# Recognition of a DUF982 protein by an antibody Fv

The target was a DUF982 domain-containing protein from Alphaproteobacteria: MIEIYWGSPLTLVISEDGDTKKFTTIEQAYYWLNKKWPVTDKARDRAIELIDAAMNCLAPVSAARLAFVSAARTAGFIPDYDLVEVSPGV

The starting design was an antibody Fv: VH: QVQLVQSGAEVKKPGASVKVSCKASGYDFEDFMLHWVRQAPGQGLEWMGYIFPLAGRAKYAQNFQDRVTMTRDTSISTAYMELSRLRSDDTAVYYCAREDFFSDTYAFDYWGQGTTVTVSS VL: DIVMSQSPSSLSASVGDRVTITCKSSQSLYNSNVEKNLLAWYQQKPGKSPKLLIYWASTRESGVPDRFSGSGSGTDFTLTISSLQPEDFATYYCQQAAGPITFGQGTKLEIK

Predicted complex (target, then binder):
């Protein structure tokens, strides 16, 4: 195993034009939180902390995934499973 | 253009350590994983491990786990591989190679030129 | 670890020939998260570092001539060179990433 998968790939809507980004591993999510995140809030900081802990086998990958989803919502990204409620154009 | 430039050839005695550097240019250093792969004379390729430069986290192949350390300095876009307790069968060319971890290709699109390490008594 | 077996170990062929190199893995290379076979092919010329040719078993890397093609799935994979050129003299390696990275032992292609 090279990188840490966190279950099913998670897709985020990253622009108002409906562009998406697919996250297969916790490393990909870690990169985005540190380099591409539009806000600096507590949810972002918690997601980084839990993903870093999961990379070091100190926290469950499932907890890191949930924290990432929470941070995505507070940052205004739309997780794929919520697409129907927050359809493009918003 | 993308380049991975490695440090020069090394000659070591058994029991010593070697530290090979790999300097990246032409791309954002933190956007890619860096792997280390070696090749003994006349032999095939052997994967040693990787580093995730943004986090500084490394993962090692089982055969090297207790002898290898992979590090980086993001300020100079450079990765390092240190192999300790050298033996004659560690004589090889050591390569760094990059992987775009967002592409999910799990393949190495650019390689350094290689660093020859010779271990002899 | 996943064992990768290449065949043949070496072969000689003429310019213009169609060449086929095979790679067998001890376990399936299919990854359900990526929905691809995690198999790559590399070319290495004497004294040079490897060069990526194919990833995901059948996808050609940018800049690689279309005479190189990859096929196969699961445990059986093939690299084909449809019309051999003088510059194709090299050793070819397959590589898996379904587990800790391993390479095939190599196939040395000599041009007659």
């Amino acid at each position: 195993m090279i990188e840490i998968y966190w279950g099913s790939p998670l897709t985020l809507v990253i622009s108002e034009d409906g562009d998406t980004k697919k996250f297969t591993t916790i490393e990909q999510a870690y990169y985005w939180l540190n380099k591409k995140w539009p806000v600096t809030d507590k949810a972002r900081d918690r997601a980084i902390e839990l993903i870093d802990a999961a990379m070091n086998c100190l926290a469950p990958v499932s907890a890191a995934r949930l924290a990432f989803v929470s941070a995505a919502r507070t940052a205004g990204f739309i997780p794929d499973y919520d697409l129907v409620e927050v359809s493009p154009g918003v | 253009q993308v380049q991975l430039v490695q440090s020069g050839a090394e000659v070591k005695k058994p029991g010593a350590s070697v530290k090979v550097s790999c300097k990246a240019s032409g791309y954002d250093f933190e956007d890619f994983m860096l792997h280390w792969v070696r090749q003994a004379p006349g032999q095939g390729l052997e994967w040693m491990g990787y580093i995730f430069p943004l986090a500084g986290r490394a993962k090692y192949a089982q055969n090297f786990q207790d002898r290898v350390t992979m590090t980086r300095d993001t300020s100079i876009s450079t990765a390092y591989m240190e192999l300790s307790r050298l033996r004659s069968d560690d004589t090889a060319v050591y390569y760094c190679a990059r992987e775009d971890f967002f592409s999910d290709t799990y393949a190495f699109d650019y390689w350094g030129q290689g660093t020859t390490v010779t271990v002899s008594s | 670890d996943i064992v990768m077996s290449q065949s043949p170990s070496s072969l000689s062929a003429s310019v213009g020939d169609r060449v086929t190199i095979t790679c067998k893995s001890s376990q399936s290379l299919y990854n359900s998260n990526v929905e691809k076979n995690l198999l790559a092919w590399y070319q290495q010329k004497p004294g040079k570092s490897p060069k990526l040719l194919i990833y995901w078993a059948s996808t050609r890397e940018s800049g690689v001539p279309d005479r190189f093609s990859g096929s196969g799935s699961g445990t059986d994979f093939t690299l084909t060179i449809s019309s051999l050129q003088p510059e194709d003299f090299a050793t070819y390696y397959c590589q898996q990433a379904a587990g800790p990275i391993t390479f095939g032992q190599g196939t040395k292609l000599e041009i007659k």

The site centred on a target helix bearing Glu27, Gln28, Tyr30, Tyr31 and Lys35. Around it lay Thr24, the helical Met55, and an N-terminal loop presenting Ile2, Glu3 and Tyr5. Binder residues are marked heavy or light and numbered sequentially along each chain. All structures and binding effects described here were computed, and would need confirming by experiment. Each variant was compared with the working design, the best found up to that point.

## The edges of the site

When heavy Leu54→Glu was introduced, the predicted verdict for binding was severe impairment. In CDR-H2, the leucine had rested against target Tyr30, Tyr31 and Lys35. The variant could not be placed reliably, so its contacts were unknown. A carboxylate probably suited the aromatic surface poorly, even with a lysine nearby, and the leucine was retained.

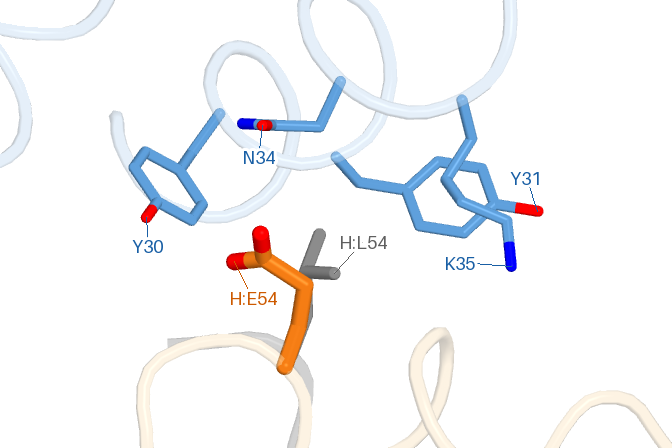
Heavy Leu54→Glu laid onto the earlier pose, with the old side chain gray, the new one orange, and target Tyr30, Tyr31, Asn34 and Lys35 blue. Here and below, any dashes link polar atoms that lie close in one sampled model; the description keeps to bonds found in a majority of the models.

In brief, the prediction for light Asn31→Asp was far worse. The CDR-L1 asparagine had formed a hydrogen bond with target Tyr5, and no dependable complex emerged after the swap. Aspartate has nearly the same shape, which suggested that the added charge or the lost amide donor was responsible. The starting design stood.

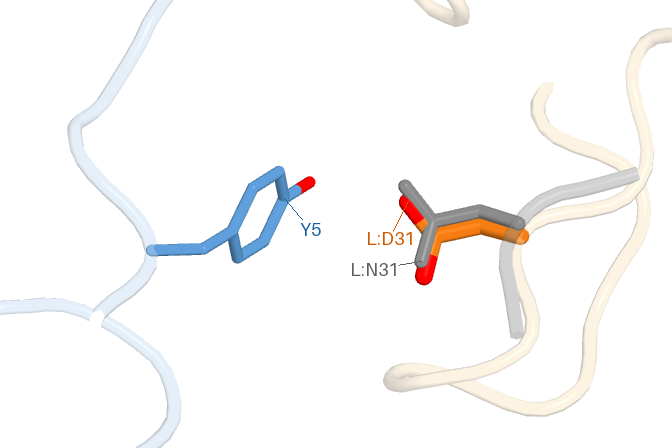
Light Asn31→Asp laid onto the earlier pose, beside target Tyr5.

## CDR-H2 and target Glu27

With heavy Tyr50→Arg in the binder, predicted affinity rose. The tyrosine had lain against target Ile2 and hydrogen-bonded to its backbone. Arginine gave up the packing, preserved the hydrogen bond and added a salt bridge to target Glu27. Nearby, heavy Trp47 now met target Ile2, while heavy Arg57 gained a salt bridge to target Asp52 and a hydrogen bond to target Asn56. A long cationic donor seemed well suited to a position within reach of both backbone and carboxylate. This variant became the working design.

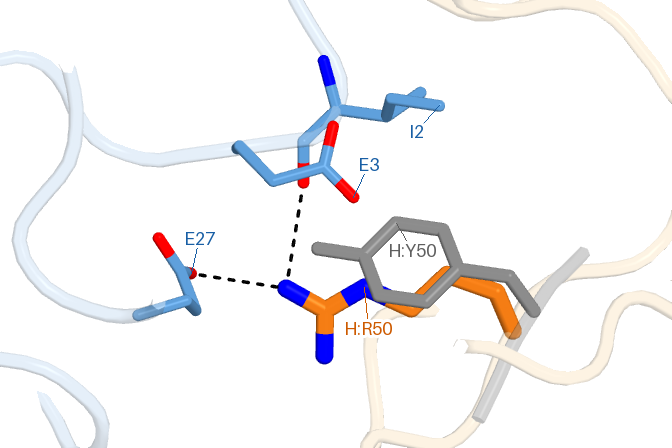
Heavy Tyr50→Arg with target Ile2, Glu3 and Glu27.

For heavy Phe52→Ile, the computed verdict was a large impairment. The phenylalanine had spanned target Glu27, Tyr30 and Met55, whereas isoleucine reached only Glu27. Neighbouring contacts shifted too: heavy Ala55 parted from target Met55, although heavy Lys59 gained a hydrogen bond to the backbone of target Ile2. Hydrophobicity alone apparently could not replace the breadth of a ring, and the swap was dropped.

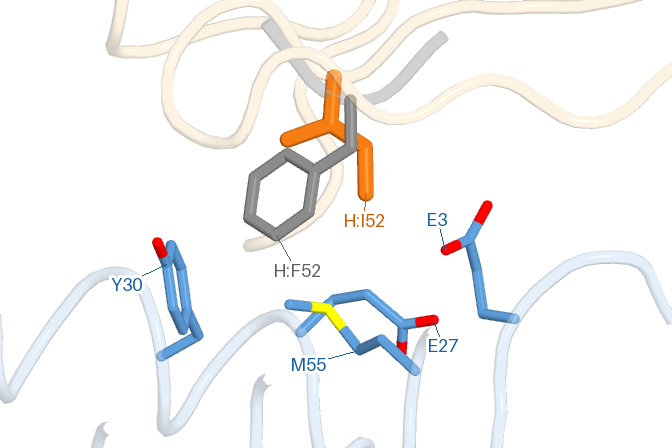
Heavy Phe52→Ile with target Glu3, Glu27, Tyr30 and Met55.

The prediction for heavy Phe52→Asn could be summed up as much worse. Asparagine only grazed target Glu27 and left Tyr30 and Met55 without the ring's cover. Among other changes, heavy Arg50 lost its hydrogen bond to the backbone of target Ile2. The small polar group probably left this space underfilled, and phenylalanine stayed.

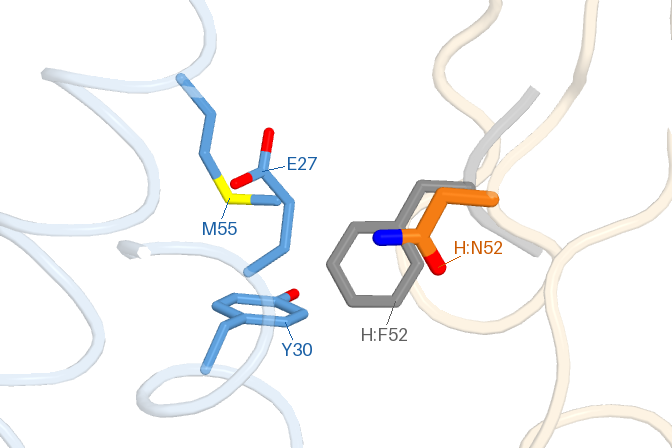
Heavy Phe52→Asn with target Glu27, Tyr30 and Met55.

## The CDR-H3 loop

When the binder carried heavy Asp104→Ser, its modelled affinity fell sharply. The aspartate had sat against target Thr24 and hydrogen-bonded to both Thr24 and Gln28. A shorter, neutral side chain might have weakened that link in this design, but the variant gave no trustworthy structure to test the idea. It was set aside.

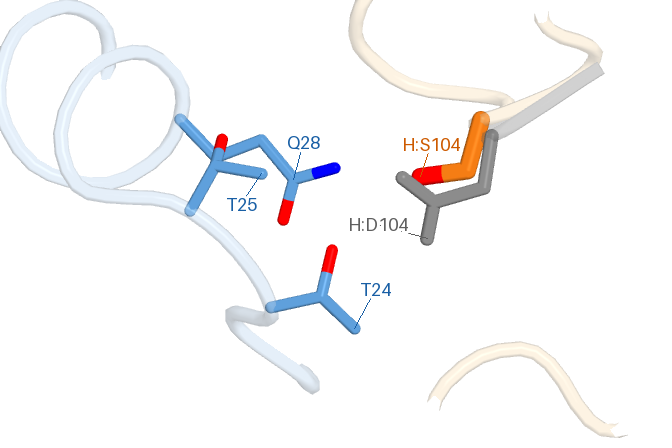
Heavy Asp104→Ser laid onto the earlier pose, near target Thr24, Thr25 and Gln28.

Introducing heavy Phe102→Met brought a predicted improvement in binding. Phenylalanine had touched target Lys21, Phe23, Gln28, Tyr31 and Trp32, and of these methionine kept only Gln28 and Tyr31. The contacts therefore did not explain the gain, though a flexible chain may have been easier to accommodate than a rigid ring. The swap joined heavy Arg50 in the working design.

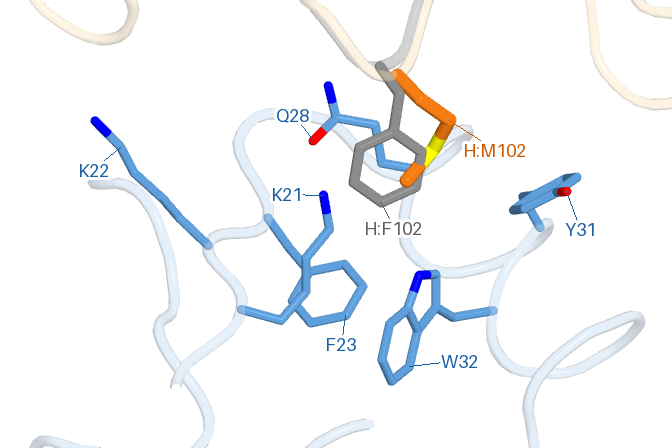
Heavy Phe102→Met with target Lys21, Lys22, Phe23, Gln28, Tyr31 and Trp32.

In a word, the computed result of heavy Glu99→Arg was better. The glutamate had held a negative charge close to target Glu3, whereas arginine lay against that residue and formed a salt bridge with it. Heavy Arg50 also paired with target Glu3, and heavy Asp104 no longer sat close to it, although heavy Met33 lost its packing there and heavy Tyr106 a hydrogen bond. Turning repulsion into attraction was the likely benefit. The arginine was carried forward.

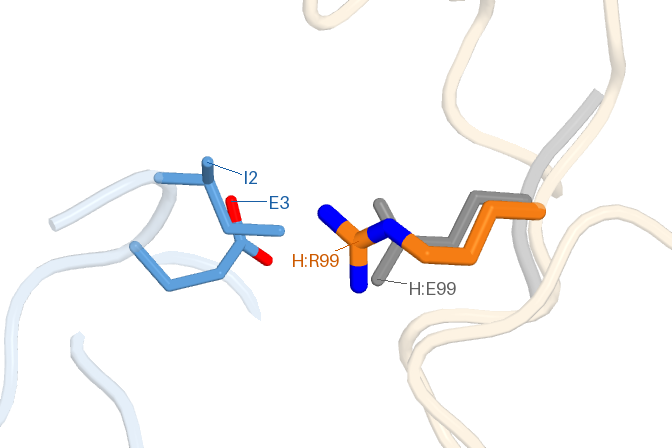
Heavy Glu99→Arg with target Ile2 and Glu3.

With heavy Asp104→Ser placed in this newer working design, expected affinity held about steady. Serine kept the hydrogen bond to target Gln28 but let go of Thr24, which light Asn33 now touched. Heavy Arg50 lost its salt bridge to target Glu3. The contrast with the earlier result suggested that the need for aspartate depended on the surrounding loop, though neither intervening swap could be singled out. The aspartate was kept.

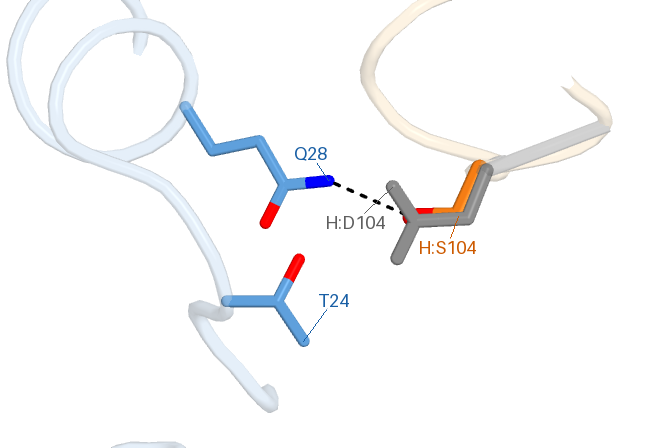
Heavy Asp104→Ser with target Thr24 and Gln28.

## Packing on the target's N-terminal loop and central helix

When light Ile101→Val was introduced, the predicted verdict was essentially no change. Either side chain at this CDR-L3 position rested on target Ile2, so the extra carbon of isoleucine appeared to contribute little. The working design was left as it was.

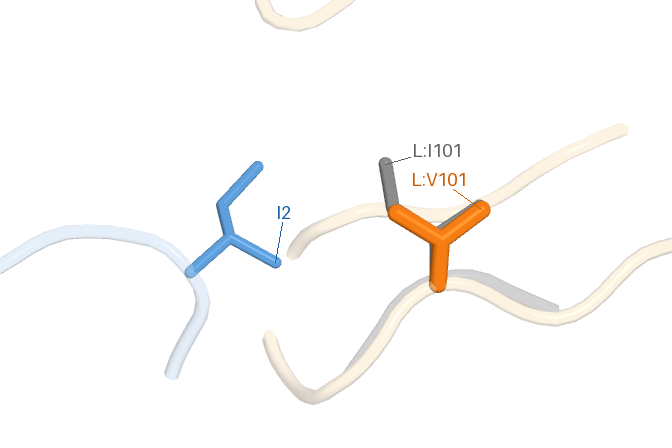
Light Ile101→Val beside target Ile2.

One word described the modelled effect of heavy Phe101→Tyr: neutral. Both rings lay across target Glu27, Gln28 and Tyr31, and the hydrogen bond from the binder's backbone to Gln28 persisted. The added hydroxyl found no partner, while heavy Leu54 slipped away from target Lys35. The shared ring probably did the work, and the swap was not adopted.

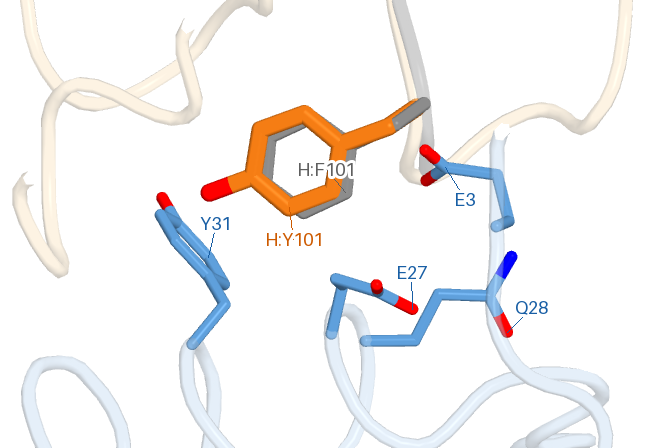
Heavy Phe101→Tyr with target Glu3, Glu27, Gln28 and Tyr31.

A binder carrying heavy Met102→Gln was predicted to keep much the same affinity. Methionine had contacted target Gln28 and Tyr31, while glutamine met only Tyr31. Since both flexible side chains served, and methionine had outdone phenylalanine, broad hydrophobic contact seemed unnecessary here. Methionine remained.

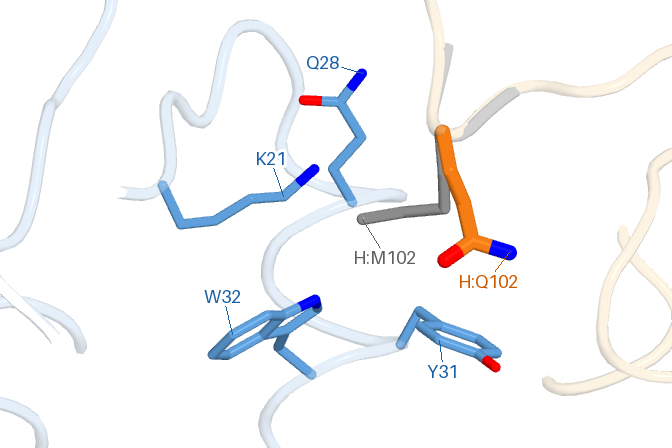
Heavy Met102→Gln with target Lys21, Gln28, Tyr31 and Trp32.

## The CDR-H2 and CDR-L1 flanks

With heavy Phe52→Tyr, the computed verdict was little change. Tyrosine preserved the ring's contacts with target Glu27, Tyr30 and Met55, and added hydrogen bonds to the target backbone at Glu27 and Tyr31. Those bonds may only have repaid the cost of removing water from the hydroxyl. The working design kept phenylalanine.

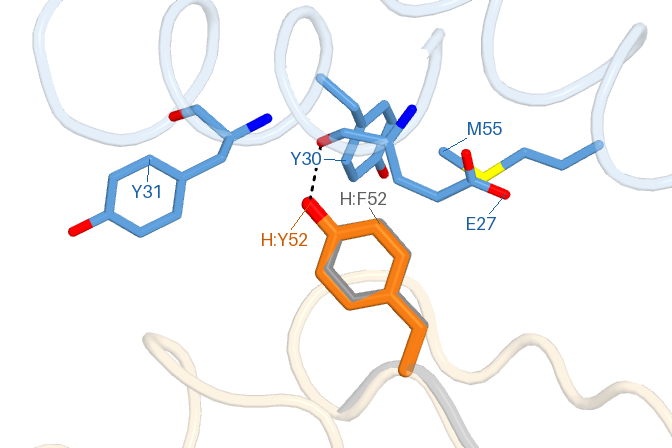
Heavy Phe52→Tyr with target Glu27, Tyr30, Tyr31 and Met55.

Put in a word, the prediction for heavy Arg57→Tyr was neutral. Arginine had formed a salt bridge with target Asp52, lain along Met55 and Asn56, and hydrogen-bonded to Asn56. Tyrosine covered the same patch, with a hydrogen bond and packing in place of the salt bridge, while heavy Leu54 lost touch with target Asn34. The positive charge thus appeared replaceable, but arginine was retained.

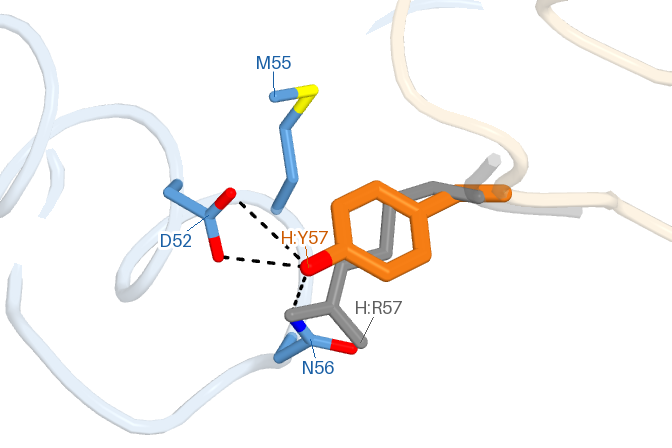
Heavy Arg57→Tyr with target Asp52, Met55 and Asn56.

When the binder bore light Asn33→Asp, its modelled affinity stayed roughly level. Both residues leaned on target Tyr5 and Pro9 and used their own backbone to hydrogen-bond with target Lys22. These contacts did not call for a side-chain amide, which may explain why the same chemical change cost so much more at light Asn31. The swap was not taken up.

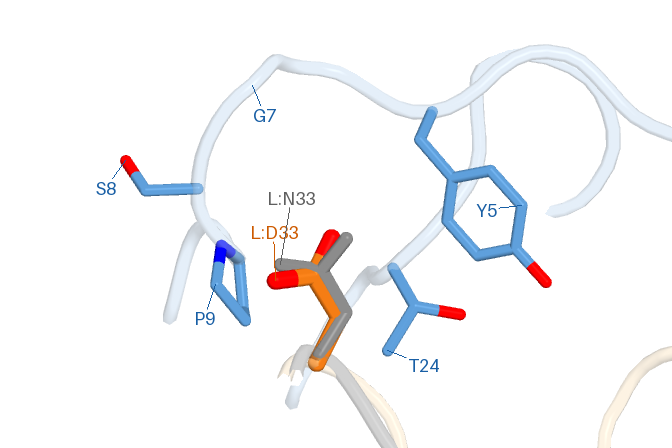
Light Asn33→Asp with target Tyr5, Gly7, Ser8, Pro9 and Thr24.

When heavy Phe52→Asn was introduced into the current working design, the predicted verdict was impairment. Where the ring had fitted against target Glu27, Tyr30 and Met55, asparagine merely brushed Glu27 and Met55. The loss was less severe than before, perhaps cushioned by the altered CDR-H3, but the position still seemed to call for a ring. Phenylalanine stayed.

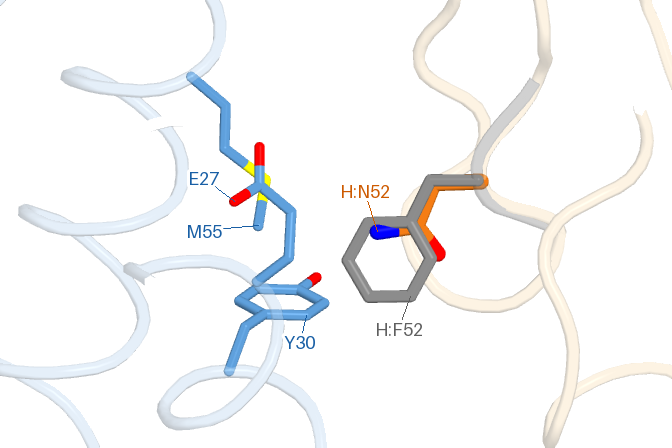
Heavy Phe52→Asn beside target Glu27, Tyr30 and Met55.

## The whole interface

The best design overall carried heavy Tyr50→Arg/Phe102→Met/Glu99→Arg and an unchanged light chain. It was predicted to bind far better than the starting design, with a confidently modelled interface.

Its sequence was: VH: QVQLVQSGAEVKKPGASVKVSCKASGYDFEDFMLHWVRQAPGQGLEWMGRIFPLAGRAKYAQNFQDRVTMTRDTSISTAYMELSRLRSDDTAVYYCARRDFMSDTYAFDYWGQGTTVTVSS VL: DIVMSQSPSSLSASVGDRVTITCKSSQSLYNSNVEKNLLAWYQQKPGKSPKLLIYWASTRESGVPDRFSGSGSGTDFTLTISSLQPEDFATYYCQQAAGPITFGQGTKLEIK

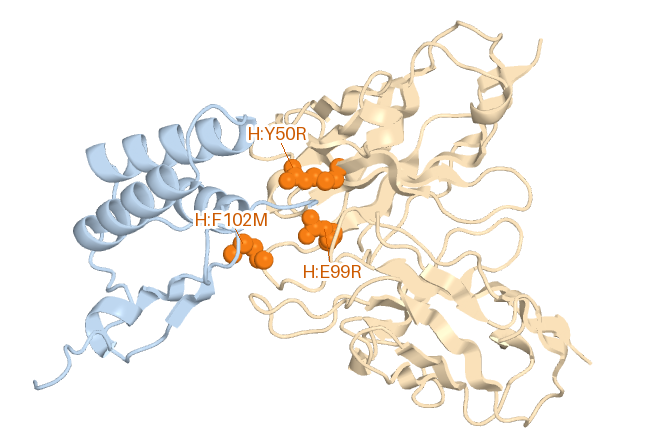
The final complex, with the target pale blue, the binder pale orange, and the side chains of heavy Tyr50→Arg/Phe102→Met/Glu99→Arg as orange spheres.

The predictions favored positive charge opposite target Glu3 and Glu27, supplied by arginines at heavy 50 and 99, and an aromatic ring at heavy 52 spanning target Glu27, Tyr30 and Met55. At heavy 102 they preferred flexible methionine to phenylalanine, with glutamine about as good. They also favored keeping heavy Leu54 against target Tyr30 and Tyr31, and light Asn31 bonded to target Tyr5, although only acidic replacements were tried. Heavy Asp28, Glu30 and Asp31 paired with target Lys35 in the final model but were never varied.

There was latitude for either phenylalanine or tyrosine at heavy 52 and 101, tyrosine at heavy 57, valine at light 101 and aspartate at light 33. Aspartate was the safer choice at heavy 104, since serine was tolerated in only one setting. The features to avoid, on these predictions, were a smaller, nonaromatic side chain at heavy 52 and a carboxylate at heavy 54, heavy 99 or light 31.